The target is a yippee-like protein from flowering plants (Mesangiospermae). The site in question spans a patch of strands and the adjoining loops, one of them rich in cysteine.

Target sequence: MGRIFLVELDGRVYKCKFCGSHLALADDLVSKSFHCRRGKAYLFNIVVNIIVGAQEERMMLSGMHTVADIFCCCCGQIVGWKYEAAHDKSQKYKEGKFVLERGRIVDGAESEFYLDTRPSMSDNEDA

Starting nanobody (VHH) binder: EVQLVESGGGVVQPGGSLRLSCAASGFTIRDYFMYWYRQAAGIERELIASITINGLTAYVDSVKGRFTISRDNSENTMYLQMNSLRAEDTGLYYCAALSPLSPRRSEPDYEYWGQGTLVTVSS

Predicted starting complex, target first:
């Protein structure tokens, strides 16, 4: 029997769509302008209550990366991936950051302000 | 040879109960997340219940309080107890197993699926 120590986040929280576990604070959101073949994806500095899976090299639309899928620790659903390394220098800003797939999460505040669409970082991925 | 084999499906009246089993062979379920999915005709397969390696369970709202997922690692089998069945529970029920520790591309042991067992709820 293992013990699970869940983090309770205080603030505007993104949650696992299936089980409602807290995954990330809006304050840790880096970009909403990522995409993968499954839809929109959001880049975060920090994600909690996850299991980081095995690393693998993956040729993504933005080049070769070392990534690990991330899973909700409460329900086992894949929720996105973690960038462990980026081989292209222009992509190094992603290292250590997490992607949550929009279709796998729910936003504590439903609507994104349309006025807050200034892109800082964006990418298309094939994860 | 690796297999997941579902059993226990059948025809049942509304309000009835069924217990589904998912027996694994060729691997041990202890290190796998285990799942039950349901697919109604013409609809995408949906996750309805999950159980982690630490025994934490989660359910889609439509089955909470009526369905119970469990696992017995010594029998290498997962179960779904389905109570208070409704017509909308009719569908093909699949079990799945996923190991977060296996690389996706290196071995077929990353994710396994059963063939499905049919549950029909009708009067």

Both chains are numbered sequentially, without an antibody scheme. All structures and binding effects here are computed predictions, not measurements.

## Mutant 1

Tyr35→Gln/Pro103→Met/Arg105→His is predicted to bind far worse than the start. Binder Tyr35 and Arg105 originally hydrogen-bond to the backbone of target Gly76 and Glu57, respectively, while Pro103 rests on target Ala54. The mutant cannot be placed reliably, so its contacts are unknown.

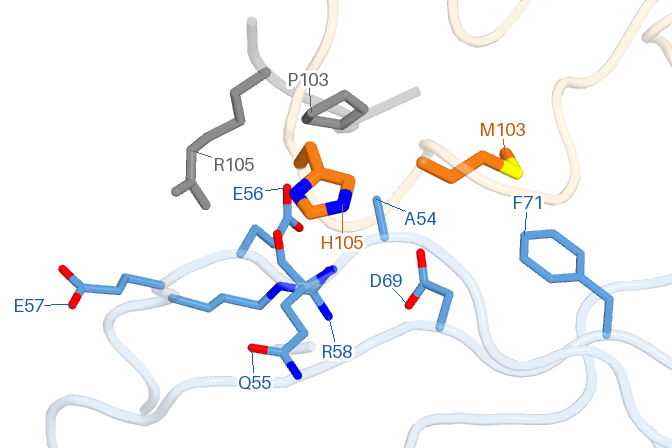
Arg105→His/Pro103→Met overlaid on the earlier pose, with old side chains gray, new ones orange, and target residues, including Ala54, Glu57 and Arg58, blue. These views use one predicted model apiece and draw its polar contacts as dashes; a bond that most other predictions lack is treated as absent in the text.

## Mutant 2

The calculation strongly disfavors Ser50→Phe/Leu56→Val/Ala58→Thr. These CDR2 positions meet the target's cysteine-rich loop: Ser50 hydrogen-bonds to its Cys75 backbone, while Leu56 and Ala58 lie against its Cys74 and Cys75. Added bulk at 50 and 58 may crowd the loop, though no dependable model shows this.

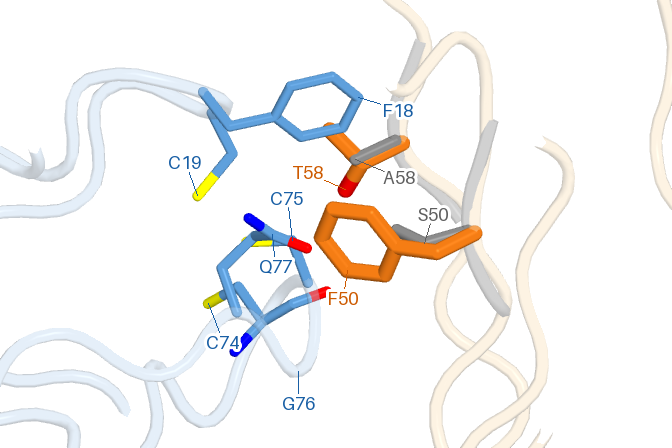
Ser50→Phe/Ala58→Thr overlaid near target Phe18 and Cys75.

## Mutant 3

Ser50→Lys/Pro100→Leu/Arg104→Lys is far inferior by the score. Besides Ser50, it replaces two CDR3 residues: Pro100, which sits on target Phe71, and Arg104, which forms a salt bridge with target Asp69. The new arrangement is uncertain, and no single swap can be blamed.

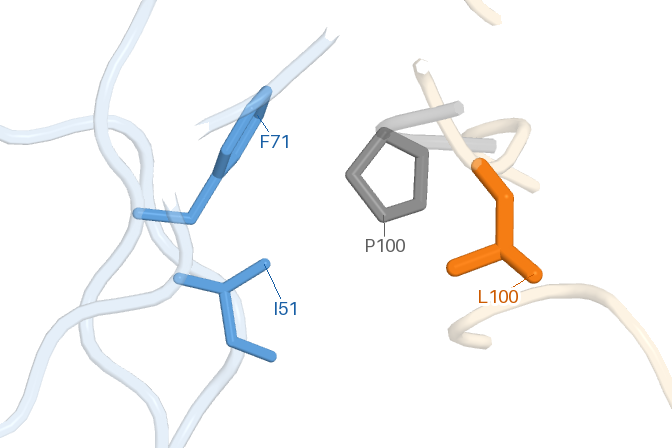
Pro100→Leu overlaid near target Ile51 and Phe71.

## Mutant 4

Tyr59→Glu/Pro100→Trp/Arg104→Lys is predicted to be very harmful. Binder Tyr59 only grazes target Phe18, whereas Pro100 shares a backbone hydrogen bond with target Ala54. Proline's rigidity may help align that bond, but the mutant yields no trustworthy complex to check.

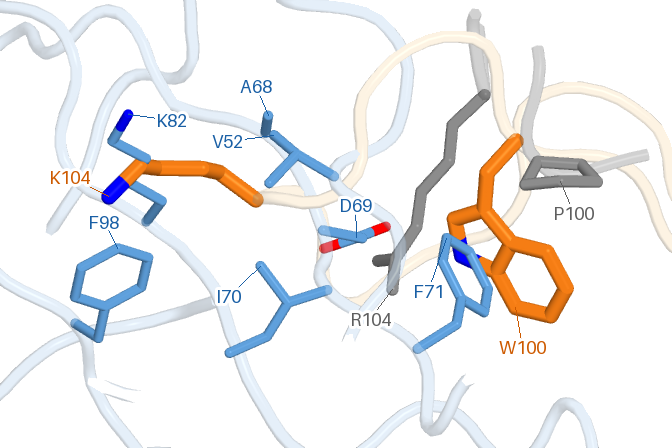
Arg104→Lys/Pro100→Trp overlaid near target Asp69 and Phe71.

## Mutant 5

For Phe33→Thr/Tyr59→Phe/Arg104→Trp, predicted binding is much worse. Phe33 in CDR1 covers target Ile51, Phe71 and Gly76. Threonine offers this patch less nonpolar surface, and tryptophan cannot replace the salt bridge of Arg104. Either loss could matter, and the mutant's placement is unresolved.

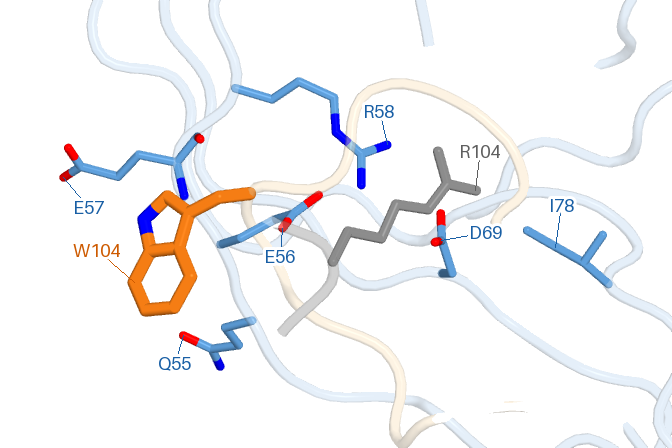
Arg104→Trp overlaid near target Glu56 and Asp69.

## Mutant 6

Tyr35→Asn/Asn54→Tyr/Arg105→His is predicted to be harmless, scoring about level with the start, which remains the running best. Binder Asn35 hydrogen-bonds to target Gln77 in place of Gly76, and Tyr54 reaches target Ile51 as well as Ile4. His105 trades the bond to target Glu57 for packing and a backbone hydrogen bond with Glu56, and removes a positive charge near target Arg58. Gains and losses may cancel.

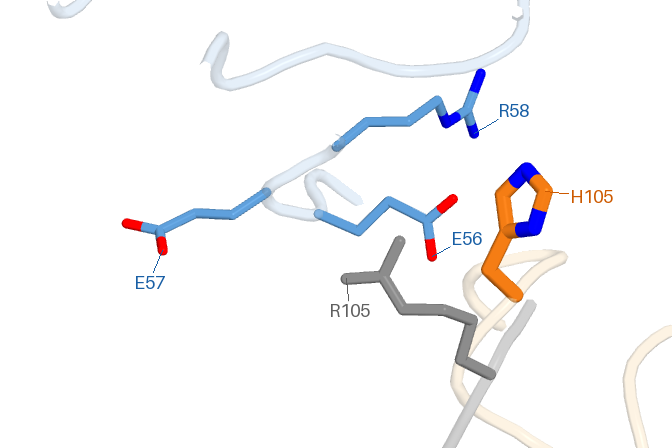
Arg105→His beside target Glu56, Glu57 and Arg58.

## Mutant 7

Tyr59→Phe/Ser102→Gly/Tyr110→Trp is superior by the score and becomes the running best. Binder Trp110 keeps the aromatic contact with target Phe71 but lacks tyrosine's hydrogen bond to target Asp69. Positions 59 and 102 stay marginal. Binder Pro100 now also reaches target Ile51, and this extra nonpolar packing may contribute.

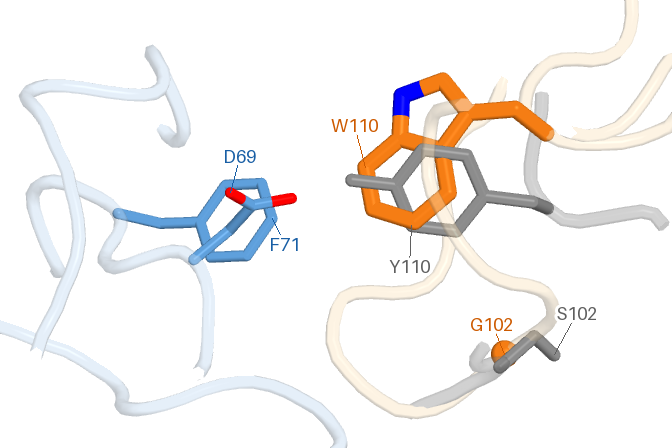
Tyr110→Trp/Ser102→Gly with target Asp69 and Phe71.

## Mutant 8

Against the new running best, Leu56→Ile/Arg105→Pro/Trp110→Phe is heavily disfavored by the calculation. Before the swaps, binder Arg105 pairs with target Asp69 and leans on Ile78, while Leu56 meets target Ile4 and Cys74. Proline removes the charge and restricts the backbone, although without a credible complex the two milder swaps cannot be cleared.

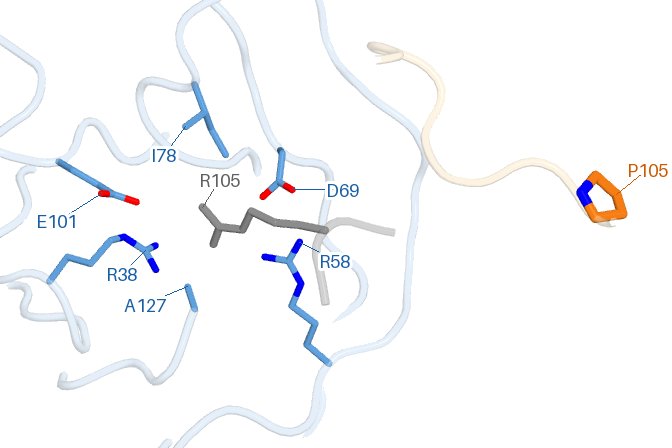
Arg105→Pro overlaid near target Arg58, Asp69 and Ile78.

## Mutant 9

Leu101→Ser/Arg104→Ser/Arg105→Lys is predicted to bind far worse. In the running best, Leu101 lies against target Gly53 and Arg104 forms a salt bridge with target Glu56. Small, neutral serines would probably supply neither interaction, though the new contacts are undetermined.

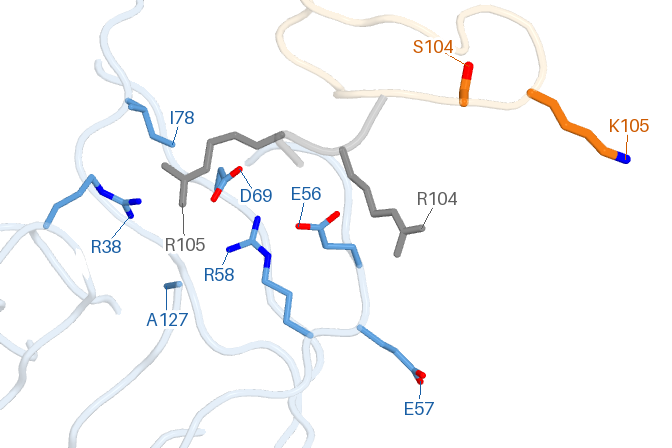
Arg105→Lys/Arg104→Ser overlaid near target Glu56 and Asp69.

## Mutant 10

By the score, Tyr35→Leu/Gly102→Leu/Arg104→Lys is greatly inferior. Leucine cannot make the hydrogen bond from binder Tyr35 to target Gly76, and at 102 it adds bulk near target Ala54. Lysine keeps arginine's charge but not its broad hydrogen-bonding tip. No reliable structure distinguishes these possible causes.

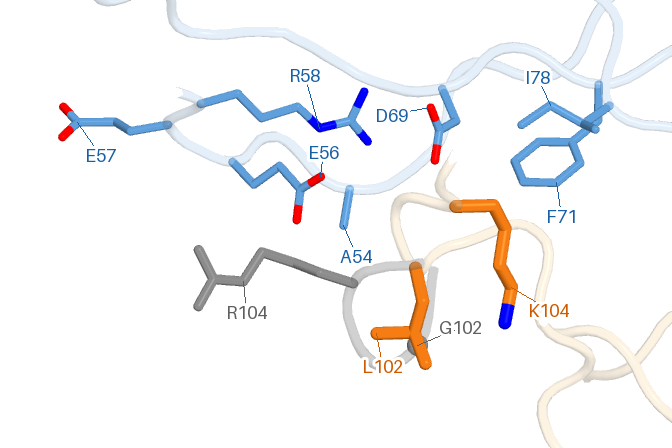
Arg104→Lys/Gly102→Leu overlaid near target Ala54 and Glu56.

## Mutant 11

Leu101→Val/Arg104→His/Arg105→Trp is predicted to be severely harmful. Both binder arginines give way to largely neutral rings, presumably leaving target Glu56 and Asp69 without their salt bridges. The mutant settles into no convincing position.

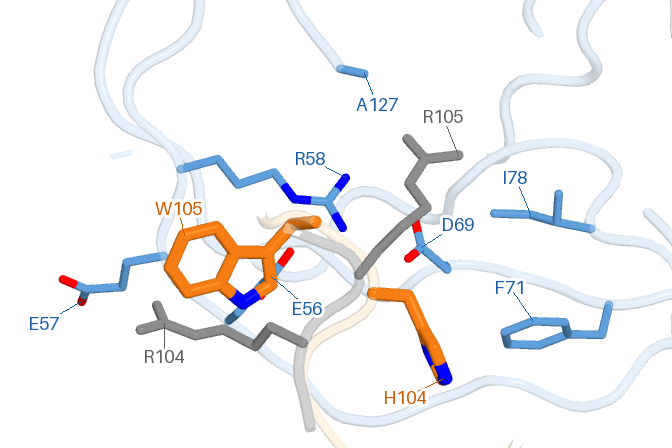
Arg105→Trp/Arg104→His overlaid near target Glu56, Arg58 and Asp69.

## Mutant 12

The calculation sharply disfavors Phe33→Met/Pro100→Thr/Trp110→Asn. All three outgoing binder residues press their rings against target Phe71. Dismantling that cluster is a plausible cause, although the resulting complex is too uncertain to inspect.

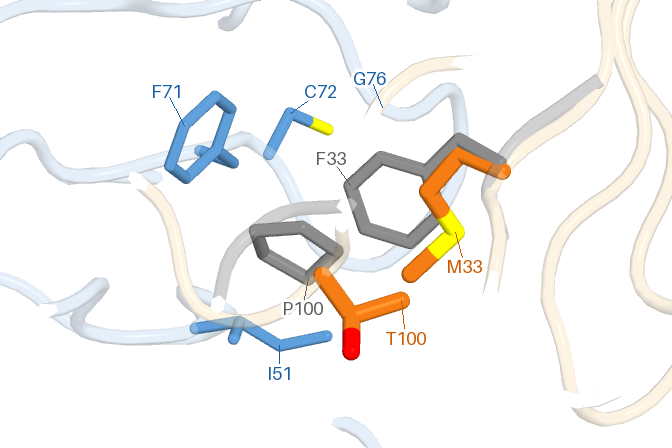
Phe33→Met/Pro100→Thr overlaid near target Ile51 and Phe71.

## Mutant 13

Asn54→Ala/Gly102→Ser/Ser106→Ala is predicted to bind better, and all three swaps carry forward. Binder Ala54 still meets target Ile4, now with a methyl group that may suit this nonpolar partner. Ser102 just brushes target Ala54, and position 106 makes no lasting contact.

CDR3 contacts also shift: binder Pro103 gains packing against target Ala54 and Glu56, while Pro100 loses it against target Ile51 and Arg104 against target Glu56. These mixed changes do not clearly explain the gain.

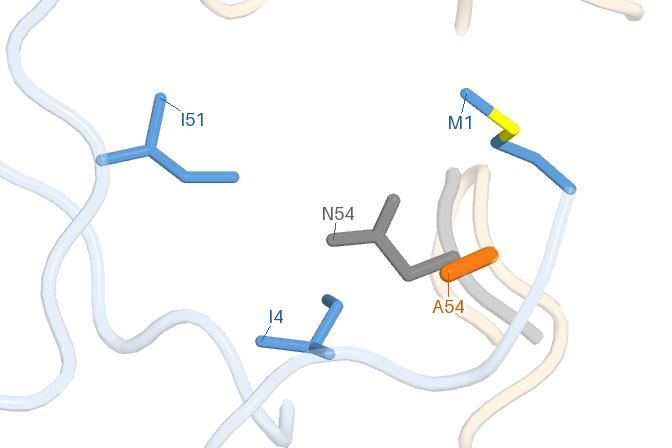
Asn54→Ala beside target Met1, Ile4 and Ile51.

## Mutant 14

Leu56→Phe/Phe59→Trp/Ser102→Pro is far inferior to the running best by the score. Binder Leu56 fits against target Ile4 and Cys74, while the other two positions only skim the surface. Larger rings may crowd CDR2, or proline may distort CDR3, but no dependable placement settles the matter.

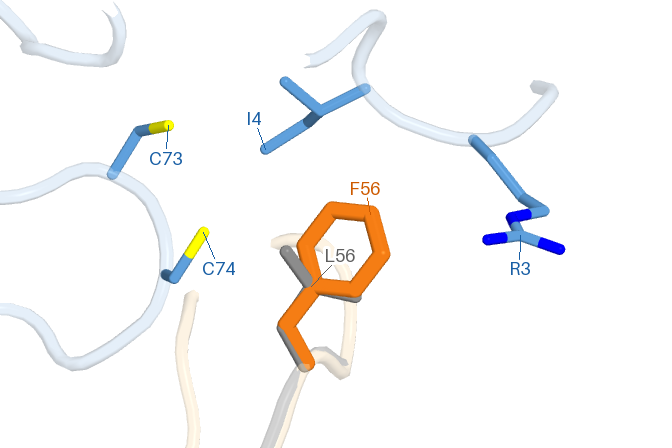
Leu56→Phe overlaid near target Ile4 and Cys74.

## Mutant 15

Ala106→Ser/Glu107→Asp/Trp110→Tyr is favored by the calculation and is kept. In the preceding design, Trp110 merely grazes target Asp69, whereas Tyr110 lies against target Phe71. Binder Ser106 lightly touches target Glu56, Arg105 gains packing against target Arg58, and position 107 has no steady contact with either side chain. The added packing may underlie the improvement.

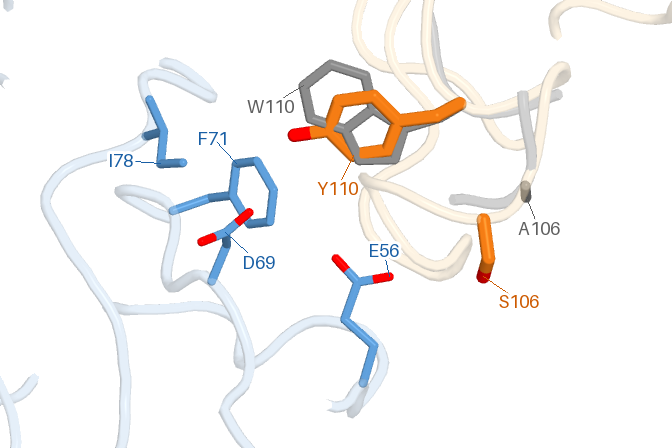
Trp110→Tyr/Ala106→Ser with target Glu56, Asp69 and Phe71.

## The overall best and what the target wants

Mutant 15 is the overall best and is predicted to bind far better than the start. Its net change is Asn54→Ala/Tyr59→Phe/Glu107→Asp, since positions 102, 106 and 110 return to their starting residues. No mutant isolates any of these swaps, and their sparse contacts do not explain the size of the gain.

Final sequence: EVQLVESGGGVVQPGGSLRLSCAASGFTIRDYFMYWYRQAAGIERELIASITIAGLTAFVDSVKGRFTISRDNSENTMYLQMNSLRAEDTGLYYCAALSPLSPRRSDPDYEYWGQGTLVTVSS

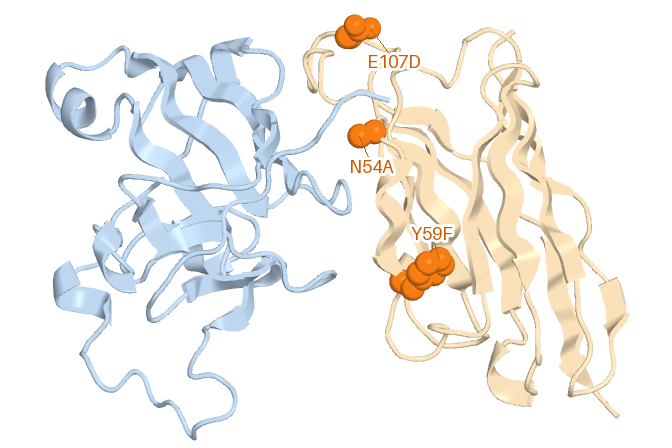
The final complex, with the target pale blue, the binder pale orange, and side chains that differ from the start as orange spheres.

The predictions favor nonpolar and aromatic side chains around target Phe71, supplied by binder Phe33, Leu98, Pro100 and Tyr110. Along the cysteine-rich loop, they favor hydrogen bonds from binder Tyr35 and Ser50 to the target backbone. Nearby, binder Leu47, Ala54, Leu56 and Ala58 provide small to medium nonpolar groups for target Phe18 and Ile4. Near acidic target Glu56 and Asp69, the favored designs keep arginine at binder positions 104 and 105, although histidine at 105 is tolerated in one combination, together with asparagine at 35 and tyrosine at 54.

The calculation disfavors every mutant that enlarges binder Ser50 or replaces Phe33, Leu56, Pro100, Leu101 or Arg104, even when lysine preserves the charge at 104. Because those swaps always come with others, they are combinations to avoid and do not prove each residue essential.